The target is a DUF721 domain-containing protein from Bacteroidota, and the sequence shown may be only one domain of it. The binder is a nanobody, which meets its target mainly through three loops, CDR1, CDR2 and CDR3. Numbering runs sequentially along each chain as shown, not by an antibody scheme.

Target sequence: MRKEHIQPIGDILKEYLKVFRLQSKIDETTLITSWKQVLGPSINSYTRDLSIRNKILYVSLTSSALRNELMLMRTRLIKELNDVVGTDVIEDIKFR

Starting nanobody sequence: QVQLVESGGGLVQPGGSLRLSCAASGSTSSRYREGWYRQAPGEQRESVASMSLFGFADYADSVKGRFTISRDNAKNTVALQMNSLKPEDTAVYYCHADSWRNTRALDYWGQGTQVTVSS

In silico complex, binder last:
């Protein structure tokens, strides 16, 4: 008859990492869906695509004039978008 | 804990103009998106004009070219200049401010000011 199983510390760590990865995905989705709320419907209508990779938000816009304008406020955009989520989801924005 | 107070409503003839103003008091540390909504009797409240945190304005199709939202450079006020008013613009106009921080939406409403456009 086997004795009670001792749960190794590695199993506890794996469960923690699973929760952390899920929360990170939720945070990224929250940041992306907040774009319309932060910038407004007009800016959102010029936004073709939004994606996050390696803590960088990639923004594709249909207007080069708008892209240039948003580039001038990049630091403020990073702050406001992260503030909506309450964590540092992104550290940079790149405009395509 | 922000208090919003509207002013500038009244009775005006079609084609006339009115300027609404919204003064905010209370905590000033928060940044708010600001806007104007209106509600006619028996209708749902609808967005009229809004200004993003970055100063980008958005308008309902029914008021584009006639209404202009702006911030006054004085006491943290938001104004709505309404030109070429029509009877269908008759409604109670509400100032609105909201803030999205830490996944929490906080919003504030003024008490409203009546605008009546009557021939």
């Amino acid at each position: 008859m086997r004795k009670e199983h001792i749960q190794p510390i590695g199993d506890i760590l794996k469960e923690y990492l699973k929760v952390f990865r899920l929360q990170s995905k939720i945070d990224e989705t929250t940041l992306i869906t907040s774009w319309k709320q932060v910038l407004g419907p007009s800016i959102n209508s010029y936004t073709r695509d939004l994606s996050i990779r390696n803590k960088i938000l990639y923004v594709s816009l249909t207007s080069s004039a708008l892209r240039n304008e948003l580039m001038l406020m990049r630091t403020r955009l990073i702050k406001e978008l992260n503030d909506v989520v309450g964590t540092d989801v992104i550290e940079d924005i790149k405009f395509r | 804990q922000v208090q919003l107070v509207e002013s500038g409503g009244g009775l005006v003839q079609p084609g006339g103009s009115l300027r609404l103003s919204c003064a905010a008091s209370g905590s000033t540390s928060s940044r708010y998106r600001e806007g104007w909504y209106r509600q006619a009797p028996g209708e749902q409240r609808e967005s009229v004009a809004s200004m993003s945190l970055f100063g980008f304005a958005d308008y309902a199709d029914s008021v584009k070219g006639r209404f202009t939202i702006s911030r006054d450079n004085a006491k943290n006020t938001v104004a709505l200049q309404m030109n070429s008013l029509k009877p269908e613009d008759t409604a109670v106009y509400y100032c609105h401010a909201d803030s999205w921080r830490n996944t929490r939406a906080l919003d504030y409403w003024g008490q409203g000011t009546q605008v009546t456009v009557s021939s």

The site on the target is almost entirely helical. Target residues Val38, Leu39, Ile43, Leu70, Met73, Leu77 and Val84 offer greasy surface, while Arg76, Lys79, Glu80 and Asp83 bring charge of both signs. Gln37, Gly40, Pro41 and Ser42 add a more polar stretch. In the starting model, binder Phe54 and Phe56 in CDR2 cover much of the greasy surface, Asp58 hydrogen-bonds at Ser42, Arg33 in CDR1 reaches Gln37, and Trp100 in CDR3 lies against Gln37 and Val84. Every structure and every ranking here is computed; they reflect how good an interface looks to a model, and no experiment stands behind them.

The first variant carries three substitutions: F56W and D58L in CDR2, and R101L in CDR3. It comes out far behind the starting design in the prediction. Phe56 had been lying against target Leu39, Ile43, Leu70 and Met73, and Asp58 had been hydrogen-bonding to Ser42, through both its backbone and its side chain. Arg101 made only light contact with Asp83 and Val84. The model finds no reliable placement for the variant, so its new contacts cannot be read. One plausible factor is that leucine at 58 cannot form the side-chain hydrogen bonds that aspartate makes, but the three changes are not separated. The starting design remains the current lead.

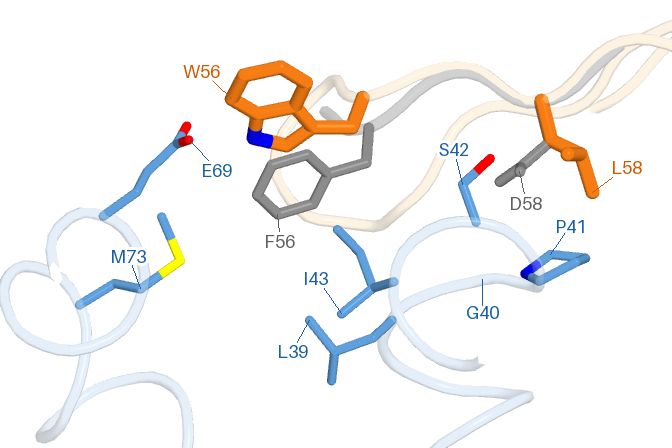
Close-up of F56W and D58L laid onto the earlier design's pose, with the old side chains gray, the new ones orange and target residues including Leu39, Ile43, Ser42 and Met73 blue. The close-ups each come from a single predicted structure, whose polar contacts are dashed; a bond that most other predictions lack is treated as absent in the text.

The next variant combines R31Q and R33Y in CDR1 with F54S in CDR2. Predicted binding is strongly reduced. Arg31 sat near target Arg76, an unfavorable pairing of like charges, whereas the side chain of Arg33 hydrogen-bonded to the backbone of Gln37. Phe54 covered Val38, Leu39, Met73, Arg76, Leu77 and Glu80. Again no dependable pose emerges. Serine is small and polar, so it probably cannot replace the broad greasy contact of Phe54, though the CDR1 changes may share the blame. The lead is unchanged.

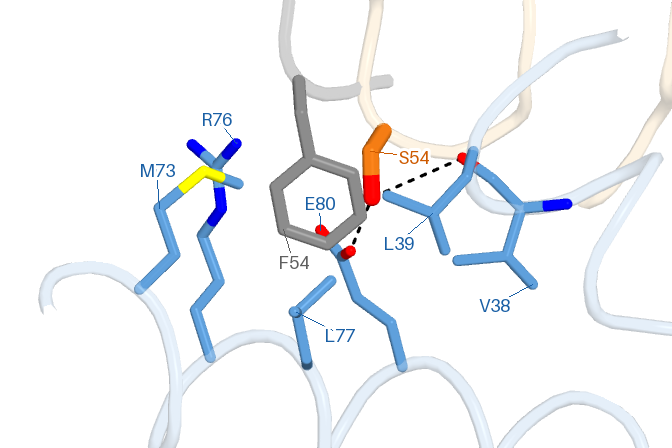
Close-up of F54S near target residues Val38, Leu39, Met73, Arg76, Leu77 and Glu80.

Four substitutions come together in the following variant: F54V and D58A in CDR2, R101K and T103S in CDR3. It scores far below the current lead. Phe54 and Asp58 held the contacts already described, and Thr103 shared a backbone-to-backbone hydrogen bond with target Val84. The variant has no trustworthy pose. Valine is greasy but much smaller than phenylalanine, which may leave part of the surface uncovered; the bundle does not show how much each change matters. The starting design stays in the lead.

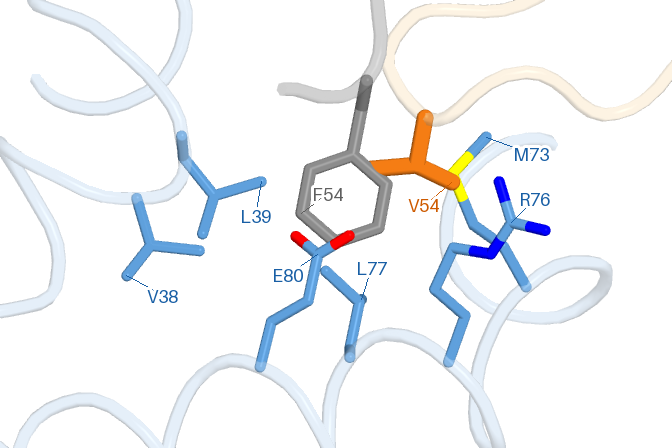
Close-up of F54V near target residues Val38, Leu39, Met73, Arg76, Leu77 and Glu80.

Now R31W and R33Q in CDR1 are joined by F54L in CDR2 and R101S in CDR3. This variant is predicted to destabilize the complex severely. Arg33 loses its charge, Phe54 its ring, and Arg31 is exchanged for a bulky aromatic, but the model settles on no credible arrangement in which to follow the consequences. Leucine is greasy yet lacks the flat aromatic face of phenylalanine, a possible contributor here. The lead does not change.

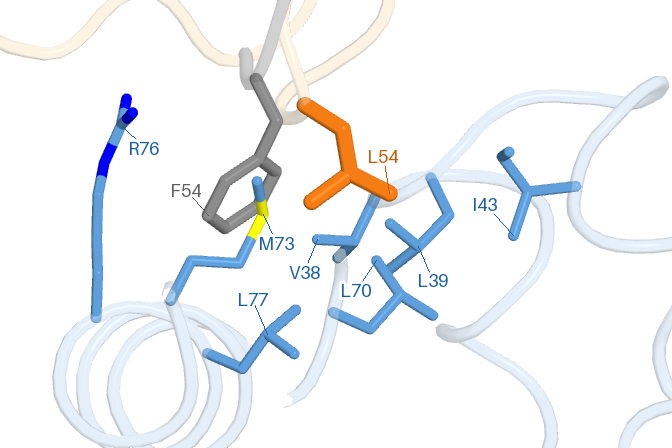
Close-up of F54L laid onto the earlier design's pose, near target residues Val38, Leu39, Ile43, Leu70, Met73, Arg76 and Leu77.

A single substitution follows, F56G in CDR2. It comes out far behind in the prediction. Phe56 lay against Leu39, Ile43, Leu70 and Met73, and glycine has no side chain with which to cover them. Although the new pose is too uncertain to read, this change stands alone, so the large drop can be assigned to position 56. The starting design is still the lead.

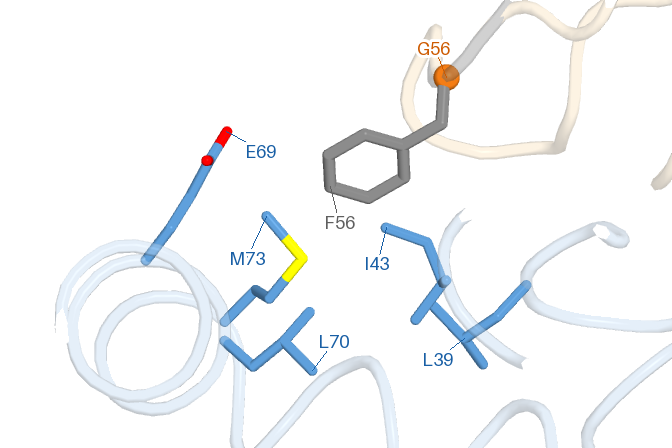
Close-up of F56G laid onto the earlier design's pose, near target residues Leu39, Ile43, Glu69, Leu70 and Met73.

Another single substitution, R33M, changes the middle of CDR1. Predicted binding is improved, and this variant becomes the current lead. The arginine side chain's hydrogen bond to the backbone of Gln37 disappears, while Met33 lies against Gln37 and Pro41. Around it, Ser52 gains a side-chain hydrogen bond to the backbone of Val38, and Leu53 pairs backbone to backbone with Gln37. In exchange, Leu53 gives up its backbone hydrogen bond to Arg76, and Asn102 and Thr103 lose theirs with Val84. Methionine's flexible, greasy side chain may suit this spot, but the contacts are traded rather than simply added.

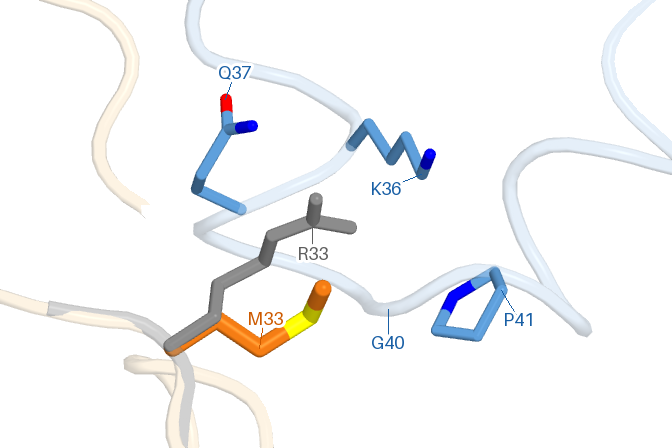
Close-up of R33M, with the old binder laid onto the new pose, near target residues Lys36, Gln37, Gly40 and Pro41.

On that lead, S30K and M33R in CDR1 are combined with L53I in CDR2 and T103G in CDR3; M33R restores the original arginine. The variant comes out ahead and is the new lead. Ser30 had no steady contact, whereas Lys30 forms salt bridges with Glu80 and Asp83, despite sitting near the like-charged Lys79. Arg33 hydrogen-bonds through its side chain to the backbone of Leu39, Ile53 bonds through its own backbone to Arg76, and Gly103 pairs backbone to backbone with Val84. The whole pose shifts, bringing Tyr32 against Val38, Glu80 and Val84, while Arg31 loses a salt bridge with Glu80. A positive charge facing two acidic residues is sensible chemistry, but the gain belongs to the set of four.

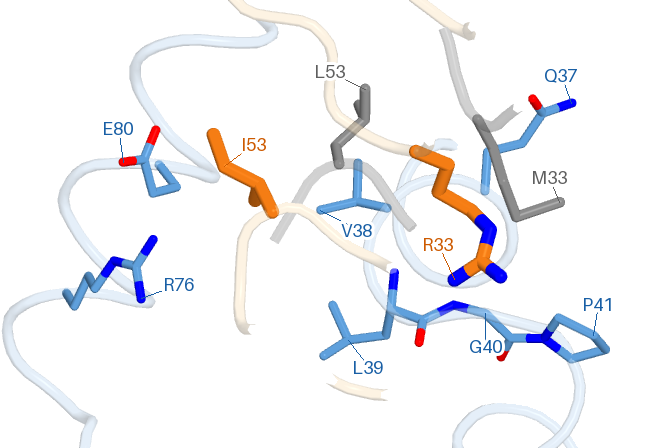
Close-up of M33R and L53I near target residues Gln37, Val38, Leu39, Gly40, Pro41, Arg76 and Glu80.

The next variant holds Y32T in CDR1, with I53M and F54L in CDR2. It scores below the current lead. Thr32 touches Gln37 and Val38 but no longer Glu80 or Val84. Met53 gains contact with Glu80 and loses the backbone bond to Arg76, and Leu54 keeps only Met73 and Arg76 of the six residues Phe54 covered. Arg33 also loses its contacts with Val38, Leu39 and Gly40. Smaller side chains at 32 and 54 probably cover less surface, though their effects are not separated. The lead stands.

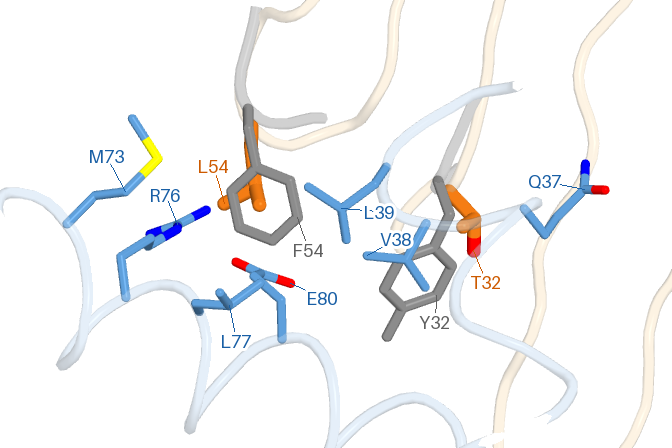
Close-up of Y32T and F54L near target residues Gln37, Val38, Leu39, Met73, Arg76, Leu77 and Glu80.

Y32V tests CDR1 position 32 by itself. Predicted binding is reduced. Tyr32 rested on Val38, Glu80 and Val84; Val32 only grazes Gln37, Val38 and Val84. The neighboring Arg33 again loses Val38, Gly40 and its hydrogen bond to the backbone of Leu39. Valine is likely too short to maintain the tyrosine's contacts. The lead is kept.

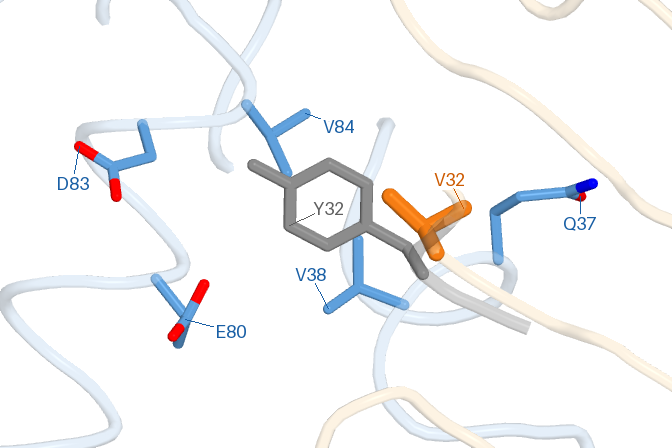
Close-up of Y32V near target residues Gln37, Val38, Glu80, Asp83 and Val84.

R33Q in CDR1 is then grouped with I53H and F54W in CDR2. The variant is predicted to destabilize the complex by a large margin. At stake are the contacts of Arg33 with Gln37, Val38, Leu39 and Gly40, the backbone bond from Ile53 to Arg76, and the broad cover given by Phe54. The modelled placement is too unsure to show what replaces them. Tryptophan is aromatic but larger than phenylalanine, so it may fit less well, although nothing isolates it. The lead remains as before.

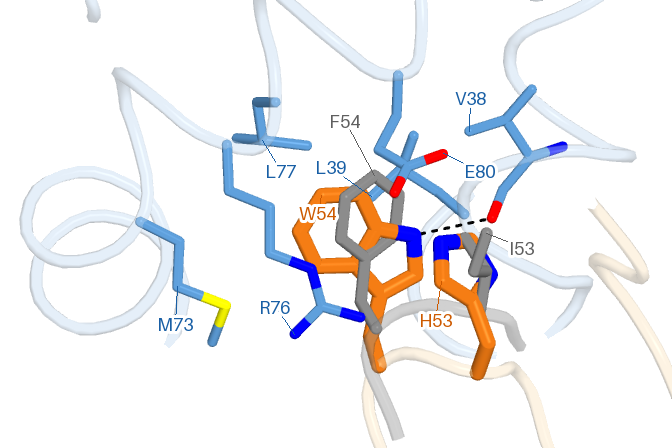
Close-up of I53H and F54W near target residues Val38, Leu39, Met73, Arg76, Leu77 and Glu80.

S29V in CDR1 now joins W100F and N102R in CDR3. Predicted binding is improved, and the variant takes over as the current lead. Phe100 keeps the contacts of Trp100 with Ser34, Gln37 and Val84 and adds Val38. Val29 has no steady contact with the target, and Arg102, like Asn102 before it, only brushes Val84 and Val85. Some contacts vanish: Tyr32 with Glu80, Phe54 with Val38, and Arg33 with the backbone of Leu39. The smaller aromatic ring may fit better beside Val38, but the three substitutions share the credit.

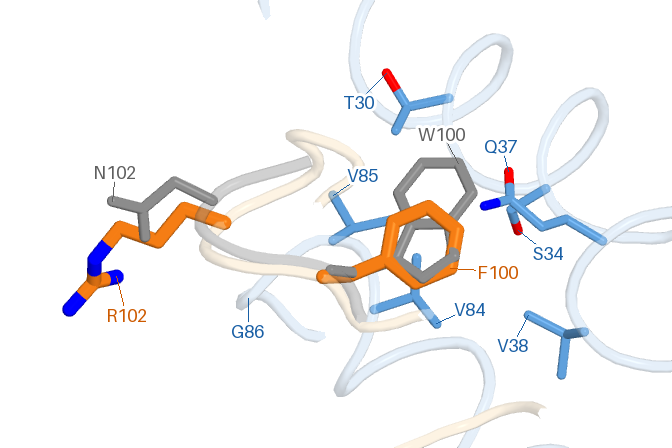
Close-up of W100F and N102R near target residues Thr30, Ser34, Gln37, Val38, Val84, Val85 and Gly86.

A lone substitution, R33I, returns to the middle of CDR1. It comes out behind the current lead. Arg33 was hydrogen-bonding to the backbone of Gln37 and lying against Gln37, Val38 and Gly40; Ile33 touches only Gln37. Asp98 in CDR3 also loses its contacts with Gln37, including a hydrogen bond, and Phe100 loses Val38. Phe54 regains Val38, and Asp58 gains a hydrogen bond to Ser42, without making up the difference. Isoleucine's side chain cannot hydrogen-bond, a likely part of the cost. The arginine stays.

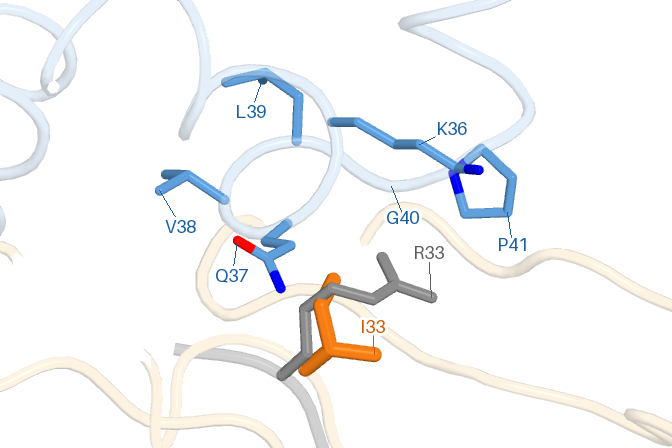
Close-up of R33I near target residues Lys36, Gln37, Val38, Leu39, Gly40 and Pro41.

R102A trims one CDR3 side chain. Predicted binding is essentially unchanged. Arginine and alanine alike make only slight contact with Val84 and Val85, so the long charged side chain appears to add little here. The current lead, with Arg102, is retained.

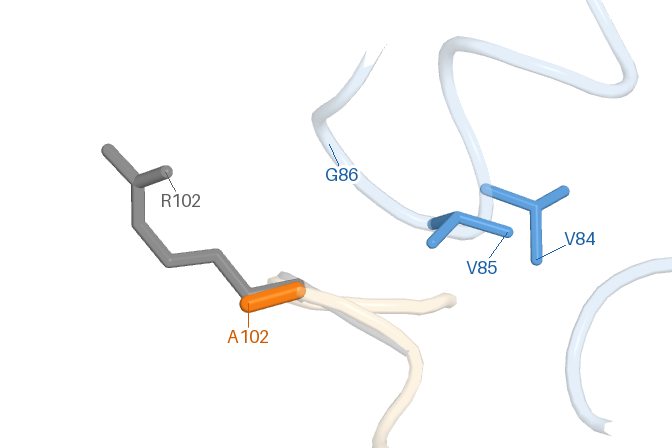
Close-up of R102A near target residues Val84, Val85 and Gly86.

Four substitutions meet in the next variant: F56W in CDR2, with F100Y, G103F and A105S in CDR3. It scores far below the current lead. Trp56 keeps Leu39, Ile43, Leu70 and Met73 but loses Glu69, and Tyr100 loses Val38. Gly103 gives up its backbone pairing with Val84, as Phe103 lies loosely near Gln23, Ile26, Asp27 and Thr30. Ser105 loses a faint contact with Gln37, and Arg33 loses its hydrogen bond there. The bulk of Phe103 may disturb CDR3, but the bundle leaves this open. The lead holds.

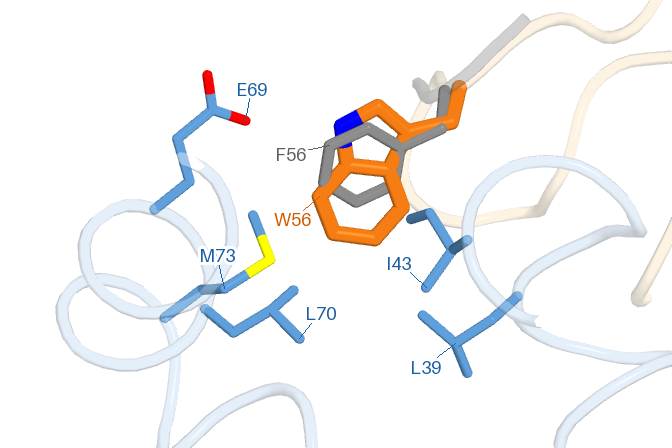
Close-up of F56W near target residues Leu39, Ile43, Glu69, Leu70 and Met73.

Y32F removes just one hydroxyl group from CDR1. Predicted binding is reduced. The pose shifts, and Phe32 loses the contacts of Tyr32 with Val38 and Val84. Lys30 gives up its salt bridges with Glu80 and Asp83, and Arg31 takes them over. The charge pairing thus survives in another form, and the contacts do not explain why so small a change moves the loop. The tyrosine is retained.

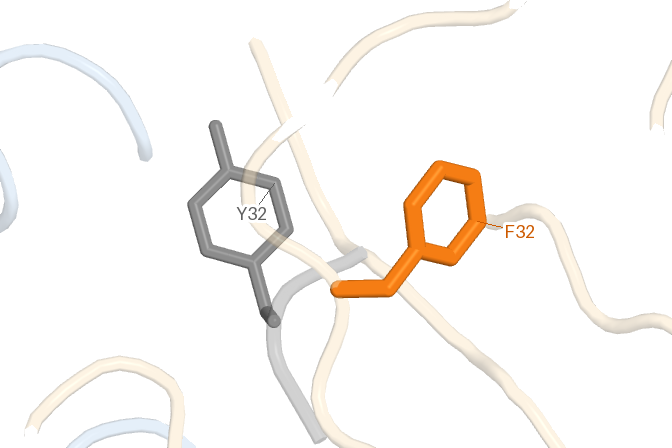
Close-up of Y32F, with the old binder laid onto the new pose and no target residue close enough to be drawn.

K30L and R33P in CDR1 are paired with F54L in CDR2. The variant comes out far behind in the prediction. Leu30 and Pro33 have no steady target contact, so the salt bridges with Glu80 and Asp83 and the hydrogen bond to the backbone of Gln37 are gone. Leu54 loses Met73 and Leu77 but touches Val38 and gains backbone hydrogen bonds with Val38 and Arg76. Ser52 and Ile53 also gain hydrogen bonds, yet these do not rescue the score. Uncharged leucine cannot pair with the acidic residues, a probable part of the loss. The current lead is not displaced.

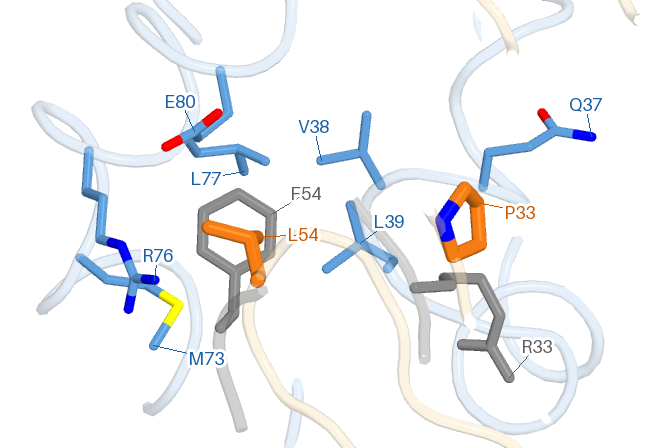
Close-up of R33P and F54L near target residues Gln37, Val38, Leu39, Met73, Arg76, Leu77 and Glu80.

The best design overall is therefore the lead set by S29V, W100F and N102R, built on the earlier S30K, L53I and T103G. Arg33 is back to its starting identity. The design is predicted to be far better than the starting nanobody.

Best nanobody sequence: QVQLVESGGGLVQPGGSLRLSCAASGSTVKRYREGWYRQAPGEQRESVASMSIFGFADYADSVKGRFTISRDNAKNTVALQMNSLKPEDTAVYYCHADSFRRGRALDYWGQGTQVTVSS

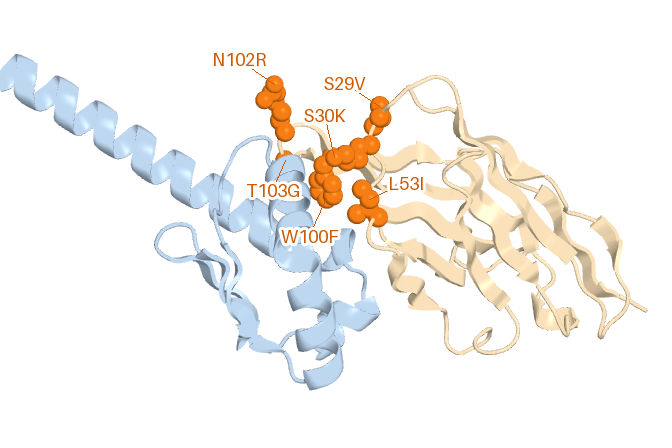
The whole final complex, with the target pale blue, the binder pale orange and the side chains that differ from the start shown as orange spheres.

What this target wants, as far as the predictions show, is a greasy aromatic core framed by well-placed polar groups. The predictions favor phenylalanine at binder position 56, against Leu39, Ile43, Leu70 and Met73: glycine alone is very costly, and tryptophan appears only in losing bundles. They also favor phenylalanine at 54, where serine, valine, leucine and tryptophan all lose, though always in company. Tyrosine suits 32, since valine and phenylalanine each do worse alone. Phenylalanine at 100 belongs to a winning set, and tyrosine there to a losing one.

Around this core, a positive charge at 30 can face Glu80 and Asp83, and aspartate at 58 can hydrogen-bond at Ser42; the evidence for both comes from combined changes. Position 33 depends on context: methionine beats arginine in the starting design, yet arginine beats isoleucine in the later one. Glycine at 103 accompanies a backbone pairing with Val84, and a bulky replacement there is a risk. Position 102 tolerates arginine or alanine. The main things to avoid are emptying position 56, shrinking the side chain at 32 or 54, and giving up the charged and hydrogen-bonding groups of CDR1 together.